Tuning a nanobody against an MPN domain-containing protein

The starting design was a 115-residue nanobody, modelled against an MPN domain-containing protein with all three of its CDR loops in contact. The structures and binding effects described here are all predictions, and none of them was measured.

Target sequence (possibly a single domain of the protein): MIVLDNDVQKIIVQHAVDTYPDECCGFLYGNEDSNGRRIISLARVVKNAKDGDKGRRFEISPQDYIAAEKYAEEQQLELLGVYHSHPDHPAIPSEHDRAAAQPFFSYLIISVNNKEPGAIRSWRLNDDGQFDEENNHLITM

Starting nanobody: EVQLVESGGGLVQAGESLRLSCAASGSIFNIRSMGWYRQPPGKQREGVAAIYRLGFTEYAESVKGRFAISKANAKNTVYLQMNSLRPEDTAVYYCKVRQGIRDYWGQGTQVTVSS

Computed backbone of the complex, before any changes:
Amino acid sequence: MIVLDNDVQKIIVQHAVDTYPDECCGFLYGNEDSNGRRIISLARVVKNAKDGDKGRRFEISPQDYIAAEKYAEEQQLELLGVYHSHPDHPAIPSEHDRAAAQPFFSYLIISVNNKEPGAIRSWRLNDDGQFDEENNHLITM
Amino acid sequence: EVQLVESGGGLVQAGESLRLSCAASGSIFNIRSMGWYRQPPGKQREGVAAIYRLGFTEYAESVKGRFAISKANAKNTVYLQMNSLRPEDTAVYYCKVRQGIRDYWGQGTQVTVSS
């Protein structure tokens, strides 16, 4: 289960809308309790996906991952996941997303349809290397 | 609680090699990174090498190309292979493990490189 603070939700939504029609991405930070519940208290955008692509790339470079882990240490948080947007597509992971995924990350996907934010869904790899939807409790106002 | 036991230090001549080991035990559940730091005589502790969950590594410029970090996940053990040692590599070497948001440190092992 994943829970996003309201400020995190606003950051992710704004980033996805501002980046439309390109794919946006970033890192999710927070704490995980002993029951595997993840509380995301901070999101950090990752700027400038590779040029020339249609936003179908979500690969974590070694440099980006190391920087994200160092940032988590500085903030006294855990790096728990990544988010990205699906412009004009559902919040369901692609085969490319699955092939690039890591079992220890939550993968939060926000759809954006014609500049308007859509569903926010979260996914984790199971033991068979397939995505299962992770229950999410979005904090609403 | 995590305990770290370092081994492999000692006295060697310049140009020789050493391999350090650090075994983590206790309440192991979520190791985020493992690494090596060193404290030369009269200086502050400095980072040497780190290895992260994805297997990516990072090195201080002074050791790049000479030192190699690796891990054995099944043993919760990190290694530092130190080749082409120089007198400037003389230091107490410390293992560090980050689990969750906490850092754990070993007791240190002395490495002395004579000319």
């Amino acid at each position: 289960m994943i829970v996003l603070d309201n400020d995190v939700q606003k950051i992710i939504v704004q980033h996805a809308v501002d980046t439309y029609p390109d794919e946006c991405c970033g890192f999710l930070y927070g704490n995980e309790d002993s029951n595997g519940r993840r509380i995301i208290s901070l999101a950090r955008v990752v700027k400038n996906a590779k040029d020339g692509d249609k936003g179908r790339r979500f690969e974590i470079s070694p440099q980006d991952y190391i920087a994200a882990e160092k940032y988590a240490e500085e903030q006294q948080l855990e790096l728990l996941g990544v988010y990205h947007s699906h412009p004009d597509h559902p919040a369901i992971p692609s085969e490319h997303d699955r092939a690039a995924a890591q079992p220890f990350f939550s993968y939060l996907i926000i759809s954006v349809n014609n500049k308007e934010p859509g569903a926010i869904r979260s996914w984790r790899l199971n033991d068979d290397g397939q995505f299962d939807e992770e229950n999410n409790h979005l904090i609403t106002m | 609680e995590v305990q770290l036991v370092e081994s492999g230090g000692g006295l060697v001549q310049a140009g020789e090699s050493l391999r350090l080991s650090c075994a983590a035990s206790g309440s192991i559940f979520n190791i985020r990174s493992m690494g090596w730091y060193r404290q030369p005589p009269g200086k502050q502790r400095e980072g040497v090498a780190a290895i992260y969950r994805l297997g990516f590594t990072e090195y201080a410029e002074s050791v790049k190309g000479r030192f190699a970090i690796s891990k054995a996940n099944a043993k919760n053990t990190v290694y530092l292979q130190m080749n082409s040692l120089r007198p400037e590599d003389t230091a107490v070497y410390y293992c560090k493990v980050r689990q969750g948001i906490r850092d754990y440190w070993g007791q240190g092992t002395q490495v002395t490189v004579s000319s």

Residues are numbered sequentially along each chain, not by an antibody scheme. The nanobody's CDR2 lay along a target helix carrying P62, Y65, I66, E69 and K70, and reached the loop holding Q102 and F104. CDR1 met target E78 and L79, while CDR3 touched target E73, Q76 and L77. Each candidate made one mutation in the nanobody and was compared with the best design so far.

The first candidate was F56M in CDR2, where the phenylalanine rested against target P62, Y65 and I66. The calculation disfavored it. No reliable pose emerged, so the new contacts are unknown, but a flexible methionine may cover this hydrophobic patch less well than a flat ring.

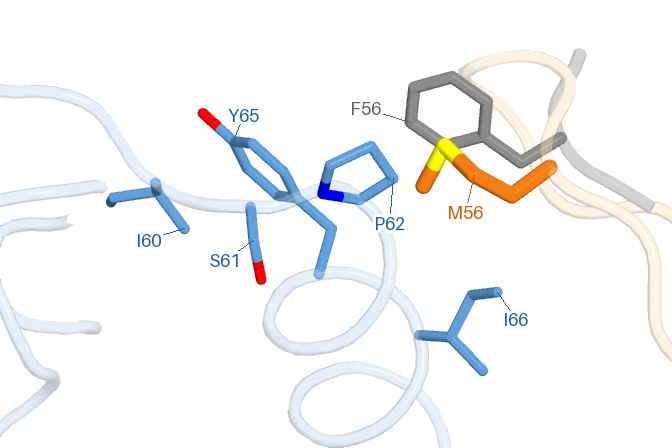
F56M near target P62, Y65 and I66, with the old side chain in gray, the new one in orange and target residues in blue. The close-ups each come from a single predicted structure, whose polar contacts are dashed; only those that persist from model to model count as bonds in the text.

F56D put an aspartate in place of the same ring. This scored far below the starting design, again without a trustworthy pose. Aspartate probably both gives up the hydrophobic contact and brings a charge to a surface that cannot compensate for it.

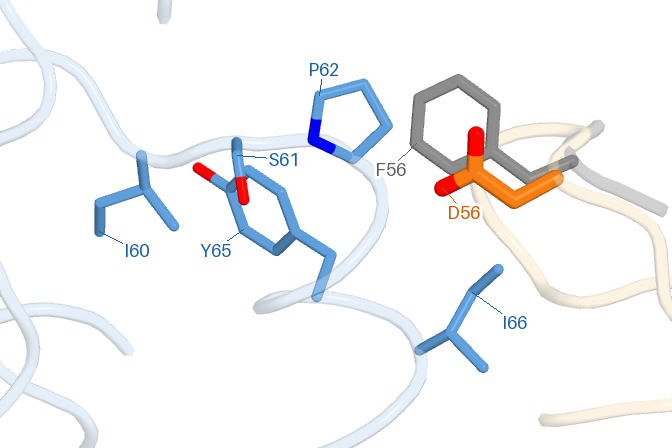
F56D near target P62, Y65 and I66.

In CDR1, N30K replaced an asparagine that hydrogen-bonded to target E78. The modelled interface improved, and this became the best design so far. The lysine formed a salt bridge with target E32, which plausibly outweighed its closeness to the positive target R38 and the lost contact between nanobody Y52 and target Y65.

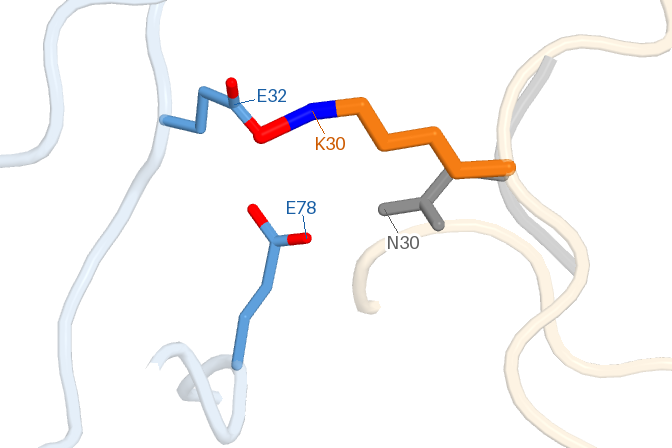
N30K with target E32 and E78.

R98Y altered a CDR3 arginine that lay against target E73 and formed a salt bridge with it. The score was essentially unchanged, and the arginine stayed. Tyrosine still leaned on E73 and hydrogen-bonded to the backbone of target A72 and L77, apparently an even trade for the charge pair.

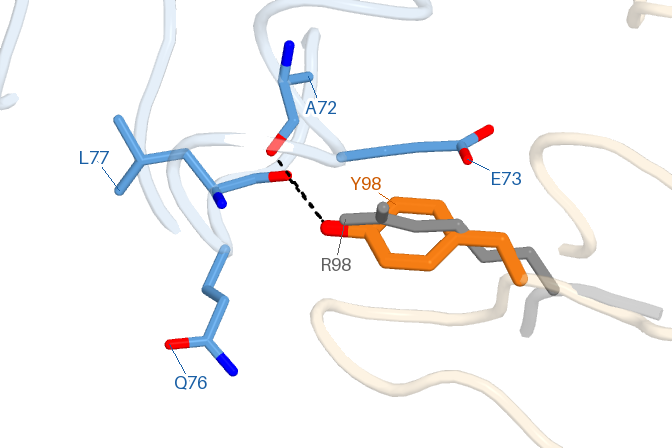
R98Y with target A72, E73, Q76 and L77.

Next came R53Y in CDR2. In the best design so far, this arginine had a salt bridge to target E69, a hydrogen bond to the target L79 backbone and contact with target F104. The candidate was inferior by the score. Tyrosine kept only the F104 contact, which the neighboring nanobody L54 lost. A rigid ring may suit this spot less well than a flexible chain.

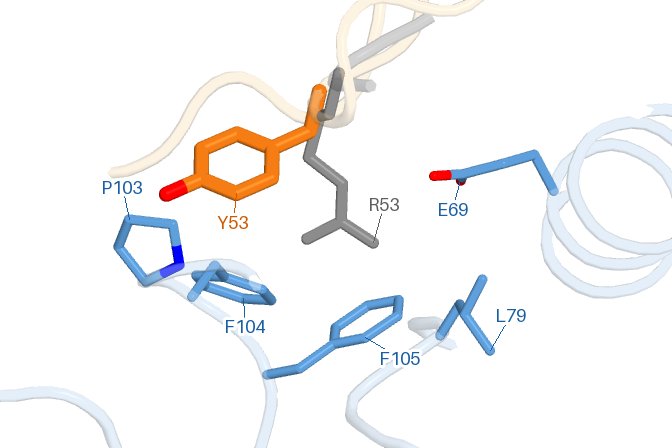
R53Y with target E69, L79 and F104.

R32H exchanged a CDR1 arginine, then salt-bridged to target E78, for histidine. The calculation favored it, and it was carried forward. The histidine lay against E78 and hydrogen-bonded to it, although nanobody R98 lost its salt bridge with target E73. A compact polar ring may fit this part of the site better than a long charged chain.

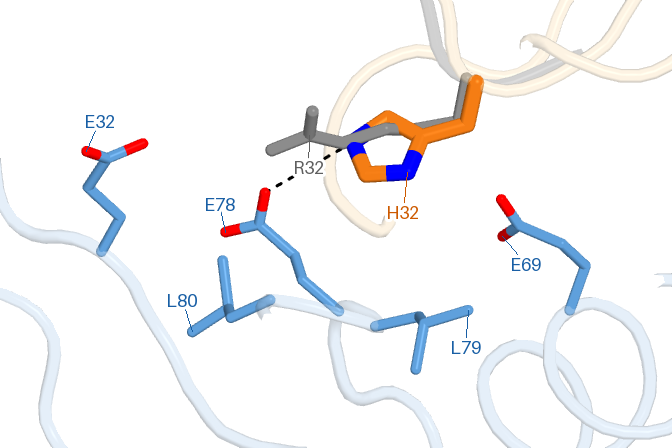
R32H on the nanobody, with target E32, E69, E78 and L79.

With that histidine in place, R53M again removed the arginine that reached target E69, L79 and F104. This scored above the best design so far and took its place. Methionine kept the F104 contact, and its backbone hydrogen-bonded to target Y65. Nanobody H32 now reached E69, while nanobody K30 gave up its salt bridges to target E32 and E78 and settled against F104. The likely gain was a flexible hydrophobic chain beside F104 that left E69 available to the histidine.

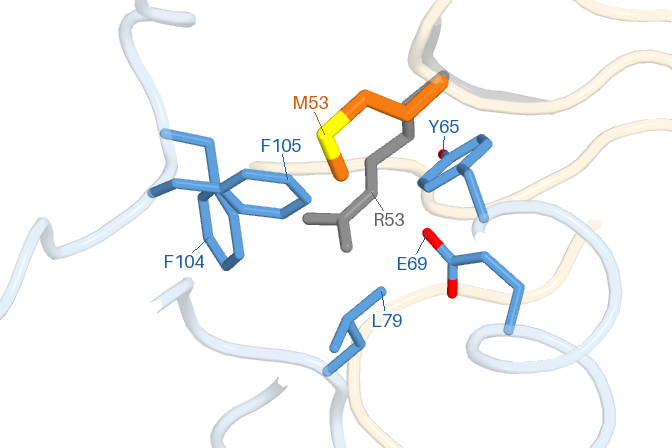
R53M with target Y65, E69, L79 and F104.

L54F enlarged a CDR2 leucine that touched target Y65 and Q102 and hydrogen-bonded to Y65 through its backbone. The modelled interface deteriorated. The phenylalanine added contact with target F105, but Y65 lost its hydrogen bonds to the nanobody backbone at positions 53 and 54, along with its contact with nanobody Y52. The extra bulk seems to have nudged the loop out of place.

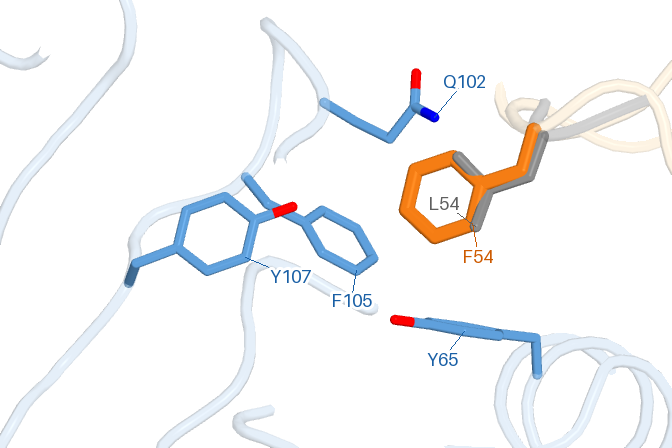
L54F with target Y65, Q102 and F105.

Y52D replaced the CDR2 tyrosine that spanned target Y65, I66 and E69. It was strongly disfavored by the calculation, which could not place the nanobody with confidence. Losing a broad ring and putting a negative charge near E69 could both have contributed.

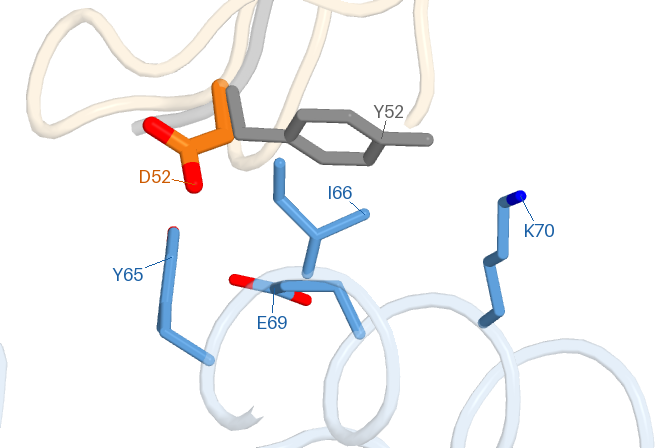
Y52D laid onto the earlier design's pose, with target Y65, I66, E69 and K70.

M53L swapped one hydrophobic residue for another where methionine touched target F104 and made a backbone hydrogen bond to target Y65. The leucine version scored below the methionine one. Both contacts survived, and nanobody K30 even regained its salt bridge to target E78, so the contacts do not explain the result.

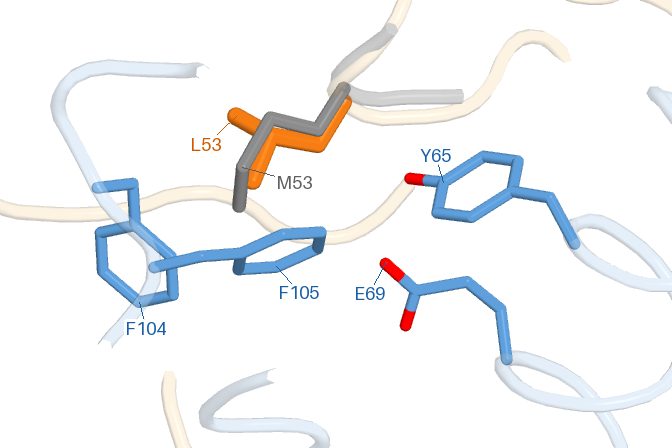
M53L with target Y65, E69, F104 and F105.

H32R restored the original arginine, at a point when the histidine hydrogen-bonded to target E69 and E78 and also touched target F104. It was far inferior by the score. Arginine made a salt bridge with E69 and reached the target L79 backbone, but it left E78, and nanobody Y52, M53 and L54 each lost an interaction with target Y65. The longer chain probably disturbed the seating of CDR2, at a cost the salt bridge could not repay.

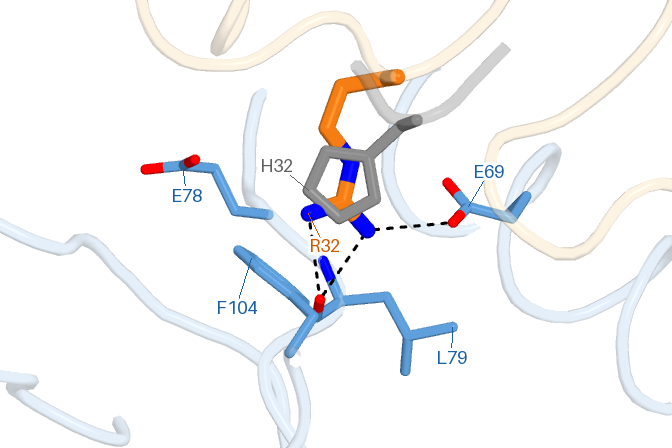
H32R with target E69, E78, L79 and F104.

K30N also restored a starting residue, replacing a lysine that by now only rested against target F104. The modelled interface improved, making this the best design so far. Asparagine kept the F104 contact and hydrogen-bonded to target E32 and E78. Lysine had apparently been useful while it had a salt bridge, and once its neighbors changed, the shorter amide was the better fit.

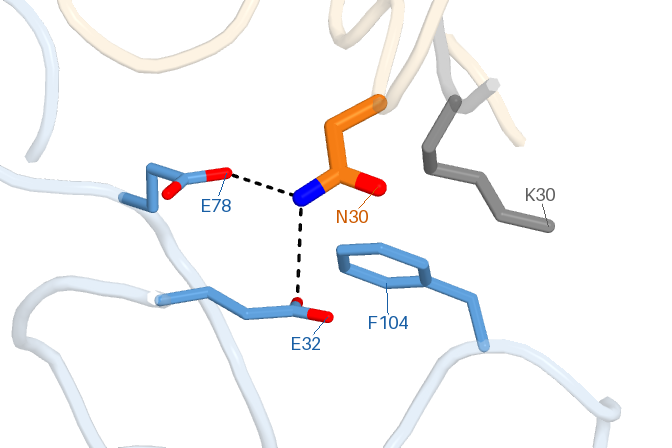
K30N with target E32, E78 and F104.

R98Y was then tried in this newer setting, where the arginine touched target E73 without a salt bridge. The calculation again had no clear preference, so arginine remained. Tyrosine kept that contact and hydrogen-bonded to the target L77 backbone, and nanobody S33 gained a hydrogen bond to E73. These gains may have been offset by the loss of the CDR2 backbone hydrogen bonds to target Y65.

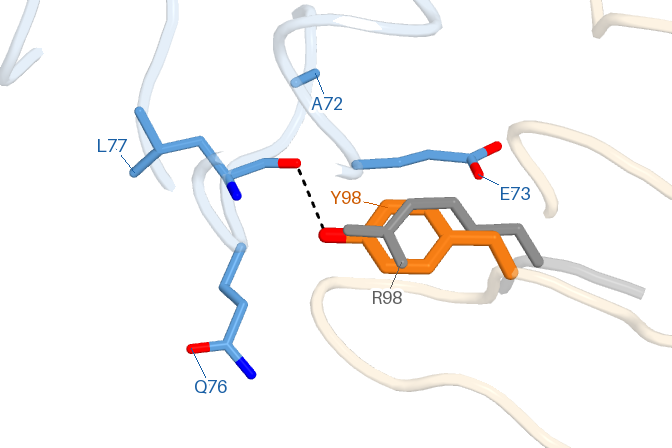
R98Y with target A72, E73, Q76 and L77.

K96R changed a CDR3 lysine that formed a salt bridge with target E73. It scored about level and was not kept. Arginine made the same bridge, suggesting that either positive residue can serve.

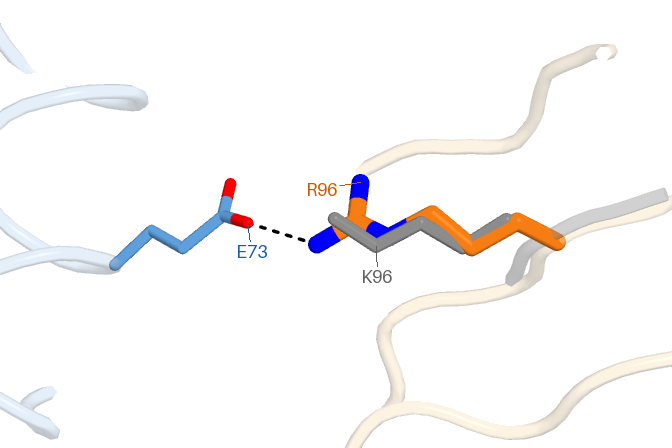
K96R with target E73.

D103Y removed a CDR3 aspartate that sat close to the similarly charged target E73. The modelled interface neither improved nor deteriorated appreciably, and the aspartate stayed. Tyrosine lay against E73 and hydrogen-bonded to it. Perhaps the repulsion had been mild, with the positive nanobody K96 nearby.

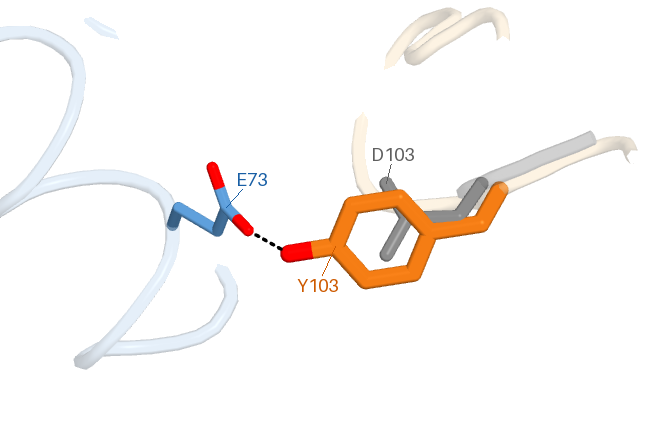
D103Y with target E73.

G100Q added a side chain to a CDR3 glycine that only grazed target E78. By the score it was roughly a tie, so glycine was retained. Glutamine rested against E78 and hydrogen-bonded to it and to the backbone of target E32. Such bonds may gain little over the ones these groups can make with water.

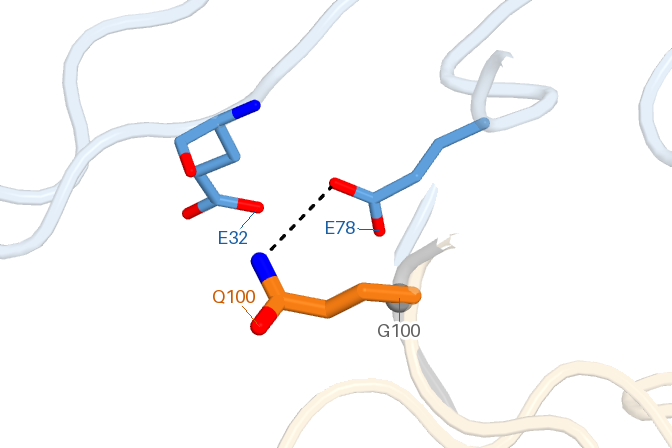
G100Q with target E32 and E78.

I101L moved the branch point of a CDR3 side chain that touched target Q76 and L77. The calculation disfavored the change. Leucine held on to L77 but lost Q76, which suggests that isoleucine's shape matched this loop more closely.

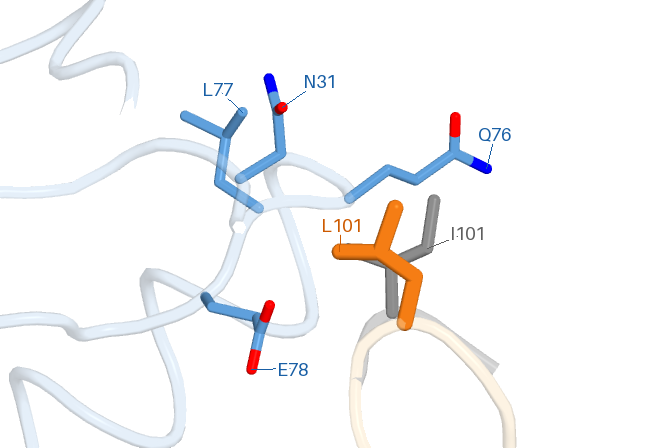
I101L with target N31, Q76, L77 and E78.

The best design overall was the one reached with K30N. With position 30 back to asparagine, it differed from the start only by R32H+R53M, yet it scored far above the starting design and had a confidently predicted interface.

Final nanobody: EVQLVESGGGLVQAGESLRLSCAASGSIFNIHSMGWYRQPPGKQREGVAAIYMLGFTEYAESVKGRFAISKANAKNTVYLQMNSLRPEDTAVYYCKVRQGIRDYWGQGTQVTVSS

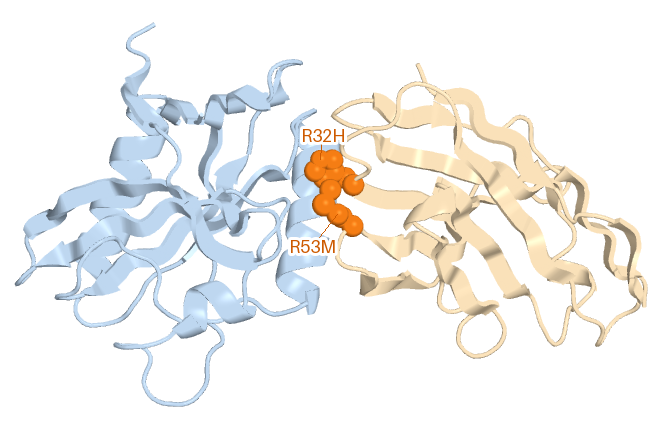
The whole final complex, with the target in pale blue, the nanobody in pale orange and the side chains that differ from the start as orange spheres.

The predictions favor a binder that covers the target helix around P62, Y65 and I66 with aromatic rings, here nanobody Y52 and F56. Beside them, they favor a flexible methionine at position 53 against target F104 and a leucine at 54, with the backbone of both close enough to hydrogen-bond to target Y65. At the acidic patch of target E32, E69 and E78, they prefer compact hydrogen-bonding side chains, histidine at nanobody position 32 and, alongside it, asparagine at 30. In CDR3, isoleucine at 101 is preferred over leucine against target Q76 and L77, while the changes tried at 96, 98, 100 and 103 made little difference.

The predictions argue against aspartate in place of either aromatic ring, methionine at 56, tyrosine or leucine at 53, and a bulkier ring at 54. They also argue against arginine at 32: acidic as this surface is, a side chain that fitted and left CDR2 seated against target Y65 was favored over one that offered a salt bridge.